# Fitting a nanobody to a SpoIIAA-like protein from Rufibacter

The surface this nanobody covers on the Rufibacter SpoIIAA-like protein combines an exposed strand edge, a helix bearing charged and hydrophobic side chains, and flanking loops. All structures and binding effects described here are computed, not measured.

Target: MTFRIIDTGMVTIARNPFYQLRVEETENRLYIIIKGAWDTQQELSHYAGHIKEALAILHPGFSILCDMREMGECSAAVQEIFLNVQRMIMAAGVDQIAEVHTLHNPGSEMAIELAKESKIPLNIFDSPEDALAWLSDLPTQP

Starting nanobody: QVQLQESGGGLVQAGGSLRLSCAASGSSISGKLAGWYRQAPGKQREFVAISGRGATLYAGSVKGRFTISRDNAKNTVYLQMNSLEPEDTAVYYCNVYLGGNDYWGQGTQVTVSA

Backbone model:
Amino acid sequence: MTFRIIDTGMVTIARNPFYQLRVEETENRLYIIIKGAWDTQQELSHYAGHIKEALAILHPGFSILCDMREMGECSAAVQEIFLNVQRMIMAAGVDQIAEVHTLHNPGSEMAIELAKESKIPLNIFDSPEDALAWLSDLPTQP
Amino acid sequence: QVQLQESGGGLVQAGGSLRLSCAASGSSISGKLAGWYRQAPGKQREFVAISGRGATLYAGSVKGRFTISRDNAKNTVYLQMNSLEPEDTAVYYCNVYLGGNDYWGQGTQVTVSA
Repeated sequence: MTFRIIDTGMVTIARNPFYQLRVEETENRLYIIIKGAWDTQQELSHYAGHIKEALAILHPGFSILCDMREMGECSAAVQEIFLNVQRMIMAAGVDQIAEVHTLHNPGSEMAIELAKESKIPLNIFDSPEDALAWLSDLPTQP
Repeated sequence: QVQLQESGGGLVQAGGSLRLSCAASGSSISGKLAGWYRQAPGKQREFVAISGRGATLYAGSVKGRFTISRDNAKNTVYLQMNSLEPEDTAVYYCNVYLGGNDYWGQGTQVTVSA
């Protein structure tokens, strides 16, 4: 049996130089930070698996806050990984996704086009505080 | 279903300004991704600007010259285009992403003469 210490209600699924995944069980929410331009599939070999671990804790109707301010444009192979993860997230029953972008982040145009292809319920913000406030005003799902 | 109607295109001299409007009907666009793409003759449609709940994003080619805004009470998104150059000549399309679907307007022609 895995014992988890709930400090502020957070569980860290993954933390590495390329991304961080944390789950807040009480809010039914996934927190993602994306770092840098992911140039190779090797850098992401575990990302989909870590997403699956996070989704196992969450319930349908969950929300996602994804901080993408440090994300660059990615190769076509890396974009396919993001697209497949977004399809997993849709299948798991996500309610809303809030992404945080900076004004001229080269990854932002890519992120918008991936969202349109996967049909995720995307909302964009320029501050994590505003994104979190908006998510916190959403009704909780049964 | 969302219906989008663009207006405000026309002929303008280089250095001039135009303001495009896109009126949406059938559903509220408040808080939804709404923006503008353009297509010059013989080219693929390209991103110009998009507005979300709290962010605006611009193509590099229009940074500092174009401003996207919206009036949620009128269910309308605007593109203010300043310092226009002949390279901005294109059909400009309003785009709304809502409920997992892209919605497009019919387009409005912008022609910038030297």

Numbering runs sequentially along each chain, not by an antibody scheme. Each mutant is made from, and compared with, the incumbent, the best design so far.

## The strand edge and its neighbours

Pick the word for the predicted binding of L33W+A55V+Y58N: stronger or weaker?

Result: Much weaker. Originally, binder L33 rests on target L122 and I124, A55 on target I124 through D126, and Y58 on target L103. The mutant has no reliable pose. Added bulk may crowd the strand, but the three effects cannot be separated.

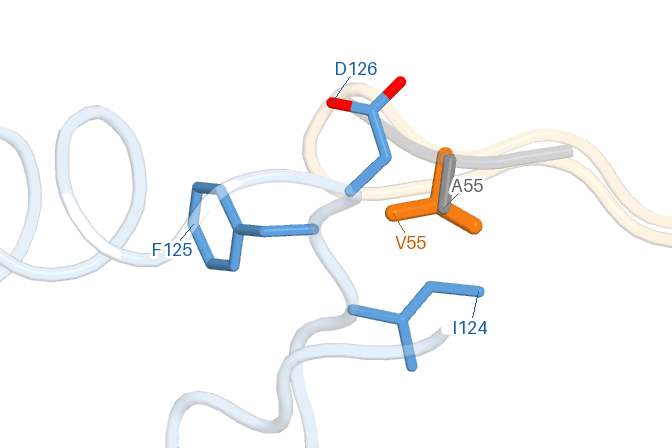
A55V on the earlier pose beside target I124, F125 and D126, with the old side chain gray, the new orange and the target blue. Only one of the repeated predictions is pictured each time, with dashes for its possible hydrogen bonds; the text goes by what most predictions agree on, which may be fewer bonds.

Is R53N+G54F predicted to gain or lose affinity?

Result: It loses affinity, and its placement is uncertain. Binder R53 normally hydrogen-bonds to target N123 and lies against F125 and W134, while both R53 and G54 pair with the target I124 backbone. Asparagine may lack arginine's reach, and phenylalanine lacks glycine's flexibility.

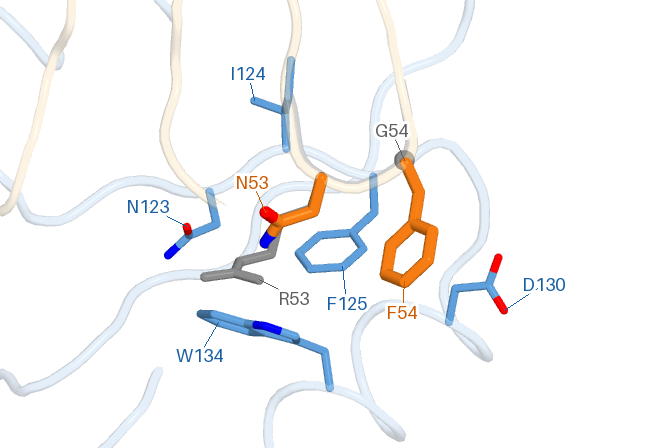
R53N+G54F near target N123, I124, F125 and W134.

Is predicted binding preserved, improved or reduced following S28N+L33P?

Result: Improved, making this the incumbent. Binder position 28 has no lasting contact either way. P33 keeps leucine's contacts with target L122 and I124, and may stiffen CDR1. Binder Y97 gains target L122 but loses a hydrogen bond to A115, while binder G54 and L57 lose contacts with target I124. These trades do not clearly explain the gain.

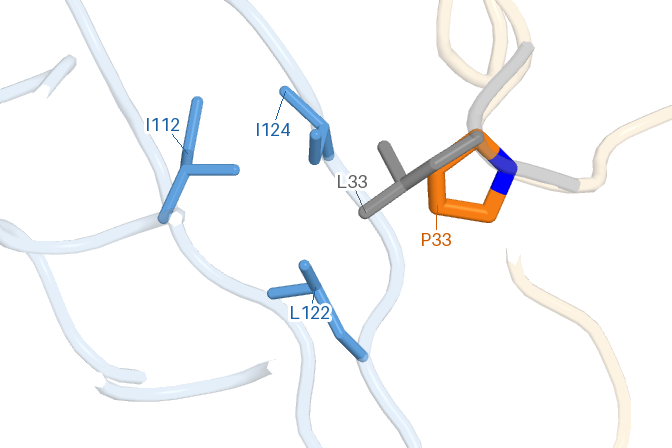
L33P beside target L122 and I124.

Does G31L+Y58R undermine the incumbent's predicted binding?

Result: Yes, severely, leaving no dependable pose. Binder G31 only grazes target N123, but Y58 sits against target L103 and H104. A flexible, charged arginine may replace that ring poorly, though leucine could also disturb CDR1.

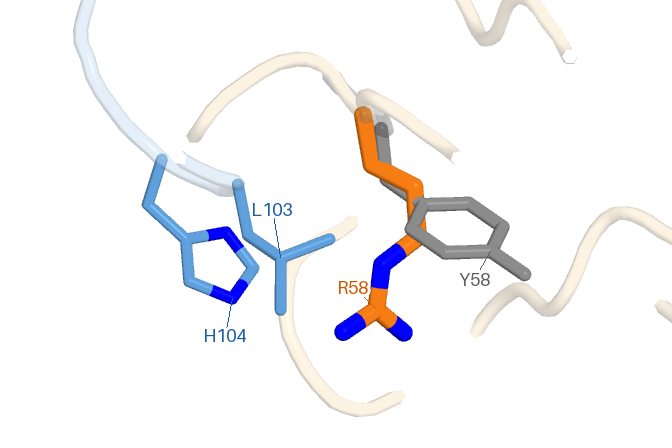
Y58R beside target L103 and H104.

Does R53V+A55H impair predicted binding?

Result: Yes, greatly, and the pose is unresolved. Valine's side chain cannot supply a hydrogen bond like binder R53's to target N123. Histidine may also be too large where binder A55 meets target I124 through D126.

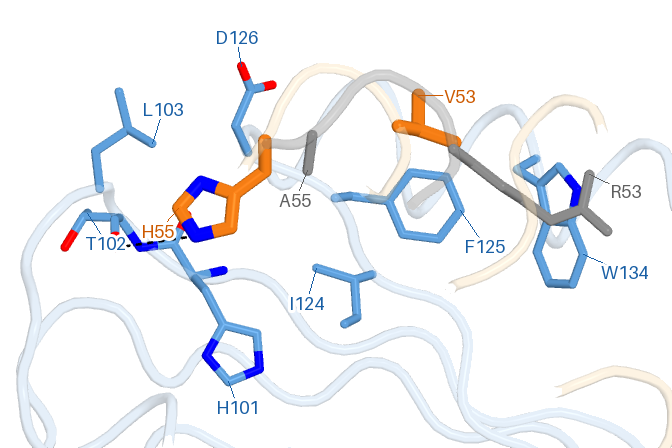
R53V+A55H near target I124, F125, D126 and W134.

## Around target K119 and L122

Is P33L+T56I+G100T expected to bind more strongly or more weakly?

Result: More weakly. Binder L33 touches target L122 and I124 as proline does. Before and after, binder position 56 only brushes target L103, and position 100 target K119. Binder Y97, however, loses the target L122 contact that arrived with P33, suggesting that proline helps seat CDR3.

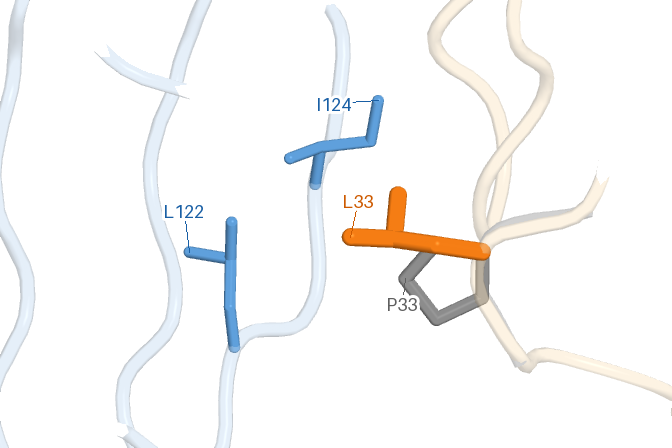
P33L beside target L122 and I124.

Does G31A+G52T+G100Y gain or lose modelled affinity?

Result: It loses a great deal, with no credible pose. These binder glycines scarcely touch target N123, I124 and K119, respectively, so lost contacts explain little. Some may provide clearance or backbone shapes that the replacements cannot.

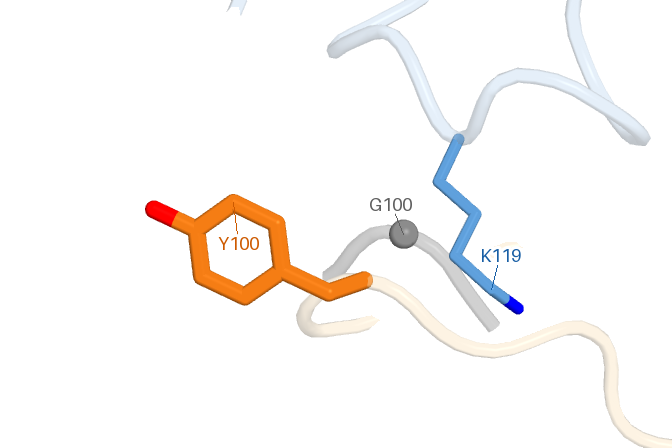
G100Y on the earlier pose beside target K119.

Does K32D+Y97M preserve, improve or reduce predicted binding?

Result: It improves binding and becomes the incumbent. Binder Y97 contacts target K116, K119, I120 and L122, hydrogen-bonding to the K119 and I120 backbones. M97 gives up those bonds and nestles against target A115, K116 and L122. Binder P33 loses target L122, and Y37 trades its hydrogen bond to target K116 for packing. Position 32 makes no stable contact, so any benefit from its charge reversal is presumably indirect.

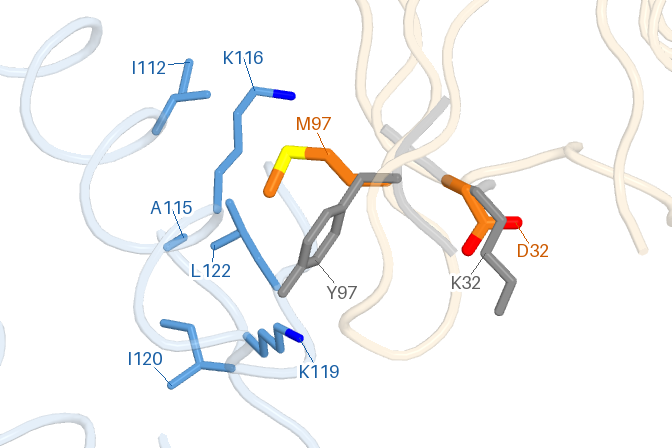
K32D+Y97M, with target A115, K116, K119, I120 and L122.

Is A55G+M97Y+G100T predicted to undermine what the incumbent does well?

Result: No, it builds on it and takes over. The restored binder Y97 keeps target K116 and L122 and hydrogen-bonds to the I120 backbone, while T100 now rests on target K119. Binder P33 regains target L122, and Y37 its bond to K116. G55 gives up most of alanine's strand contact, yet binder G54 again pairs with target I124, perhaps because the loop has more freedom. G100T also appears in a losing mutant, so its own contribution is unclear.

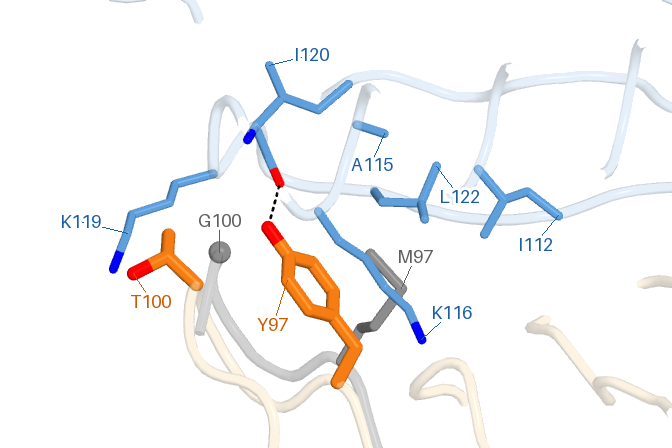
M97Y+G100T near target K116, K119, I120 and L122.

## CDR2, between target L103 and I124

Does Y58E+N95S impair modelled binding?

Result: Yes, heavily. Binder S95 retains asparagine's hydrogen bond to target K116. E58 bonds to target H104 through its backbone, but loses tyrosine's packing on L103 and H104 and its backbone pairing with L103. Binder L57 also slips off target L103 and I112, which points to the missing ring as the likelier cause.

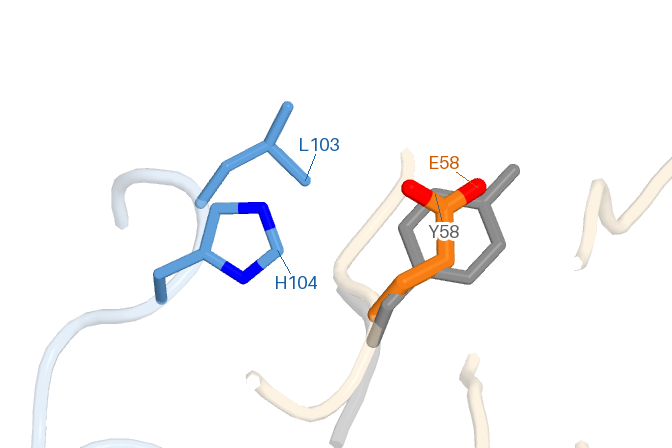
Y58E beside target L103 and H104.

Which describes the predicted binding of L57Y+N101D: stronger or weaker?

Result: Far weaker, without a trustworthy pose. Binder L57 fits among target H101, T102, L103 and I112, where tyrosine may be too long. Binder N101 hardly reaches target K119, and the effect of adding charge there is unknown.

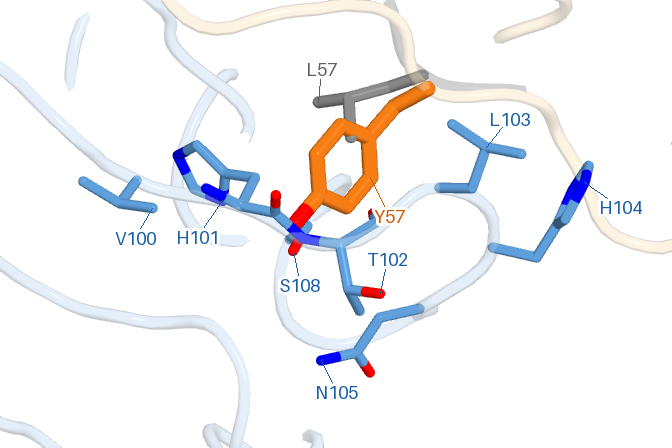
L57Y on the earlier pose near target H101, T102 and L103.

Should P33N+G54F be expected to gain or lose affinity?

Result: It loses much affinity. Binder N33 keeps target I124 and swaps packing on L122 for a hydrogen bond to its backbone. F54 keeps the pairing with target I124 and reaches F125, but loses glycine's bond to D126. Despite new contacts elsewhere, binder Y37, R53 and Y97 lose hydrogen bonds to target K116, N123 and I120, respectively, suggesting a poorer overall fit.

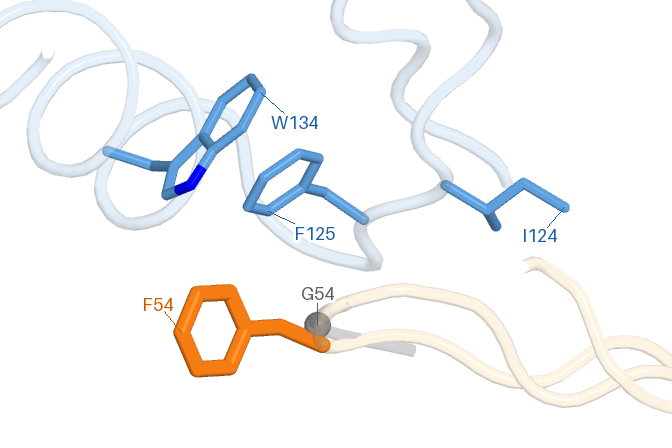
G54F beside target I124, F125 and W134.

Is computed binding preserved, improved or reduced by L57E+Y58F?

Result: Sharply reduced, with no settled pose. Glutamate would put a charge where binder L57 meets hydrophobic target L103 and I112, a plausible cost. Phenylalanine keeps the ring that binder Y58 lays on target L103 and H104, but is not tested alone.

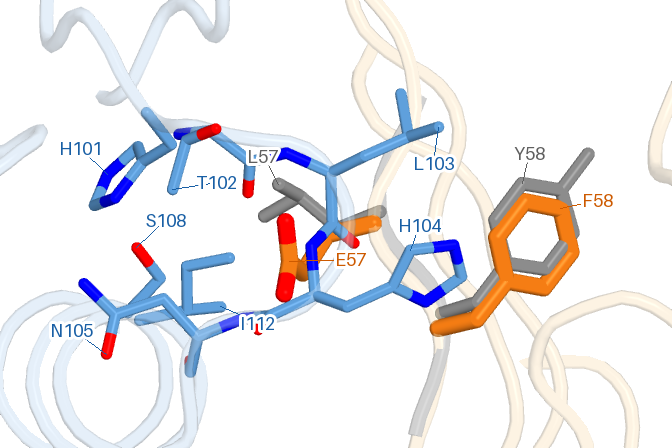
L57E+Y58F on the earlier pose near target L103, H104 and I112.

Does G52N+G54A undermine the incumbent's expected binding?

Result: Yes, substantially, and no clear pose emerges. Binder G52 skims target I124, and G54 pairs with the backbones of target I124 and D126. Side chains here may distort the turn that makes this pairing possible.

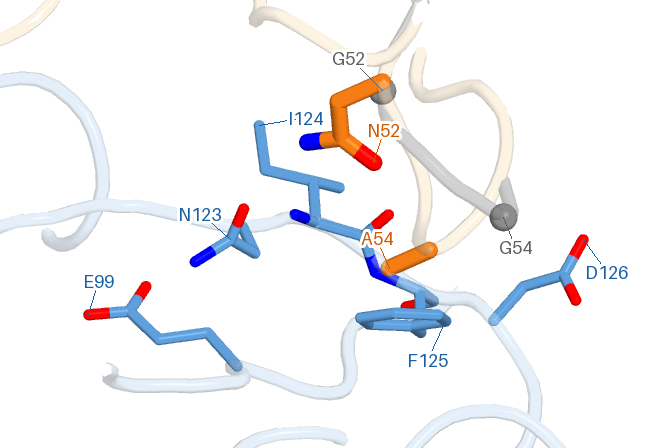
G52N+G54A on the earlier pose near target N123, I124 and D126.

Is G54A+D102E predicted to impair binding?

Result: Yes, markedly, with the pose in doubt. Glutamate keeps the charge behind binder D102's salt bridge to target K116, though its length could matter. Suspicion falls more on losing binder G54, the partner of target I124 and D126, since every mutant replacing it fares worse.

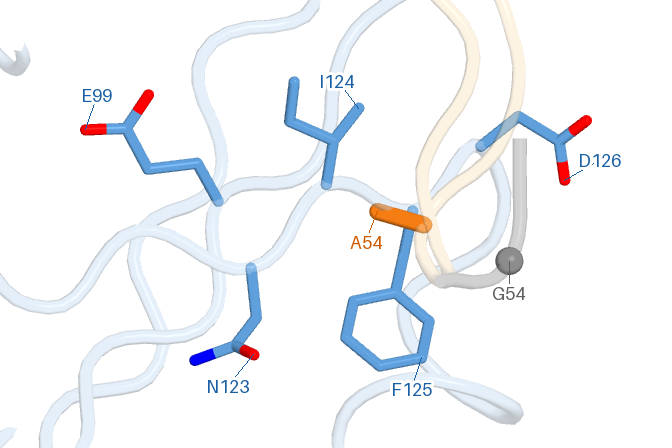
G54A on the earlier pose near target I124, F125 and D126.

Stronger or weaker: what binding is predicted for I50Q+L57F?

Result: Considerably weaker, with no convincing pose. Binder I50 covers target I112 and I124, and L57 also touches I112. Polar glutamine and a rigid ring may both suit this hydrophobic patch less well than branched aliphatic side chains.

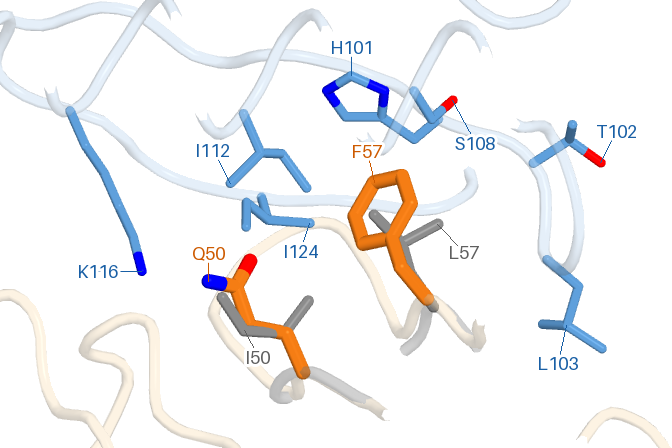
I50Q+L57F on the earlier pose near target L103, I112 and I124.

## What this target wants

The best design carries S28N+K32D+L33P+A55G+G100T. It is predicted to bind far better than the start, with a confidently modelled interface.

Final nanobody: QVQLQESGGGLVQAGGSLRLSCAASGSNISGDPAGWYRQAPGKQREFVAISGRGGTLYAGSVKGRFTISRDNAKNTVYLQMNSLEPEDTAVYYCNVYLGTNDYWGQGTQVTVSA

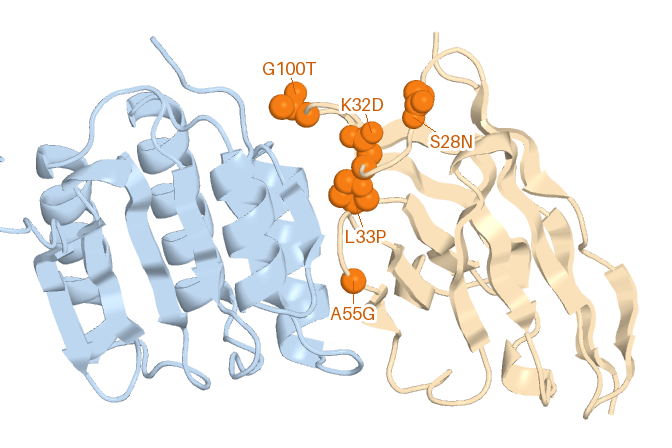
The final complex, with the target pale blue, the binder pale orange and side chains that differ from the start as orange spheres.

Along the target strand, the predictions favor compact binder P33 on L122 and I124, long R53 reaching N123, F125 and W134, and glycines at 52, 54 and 55 that leave room for backbone pairing. They favor aliphatic binder I50 and L57 over target I112, and Y58 against target L103 and H104.

On the helix, target K116 takes hydrogen bonds from binder Y37 and N95 and a salt bridge from D102, while target E109 and E113 meet binder F47 and Y37. Binder position 97 suits tyrosine or methionine against target L122, with T100 beside target K119.

The predictions argue against bulk in the CDR2 turn, polar or aromatic replacements in the binder's I50 and L57 pair, and loss of R53 or Y58. Because every mutant combines mutations, these preferences remain inferences.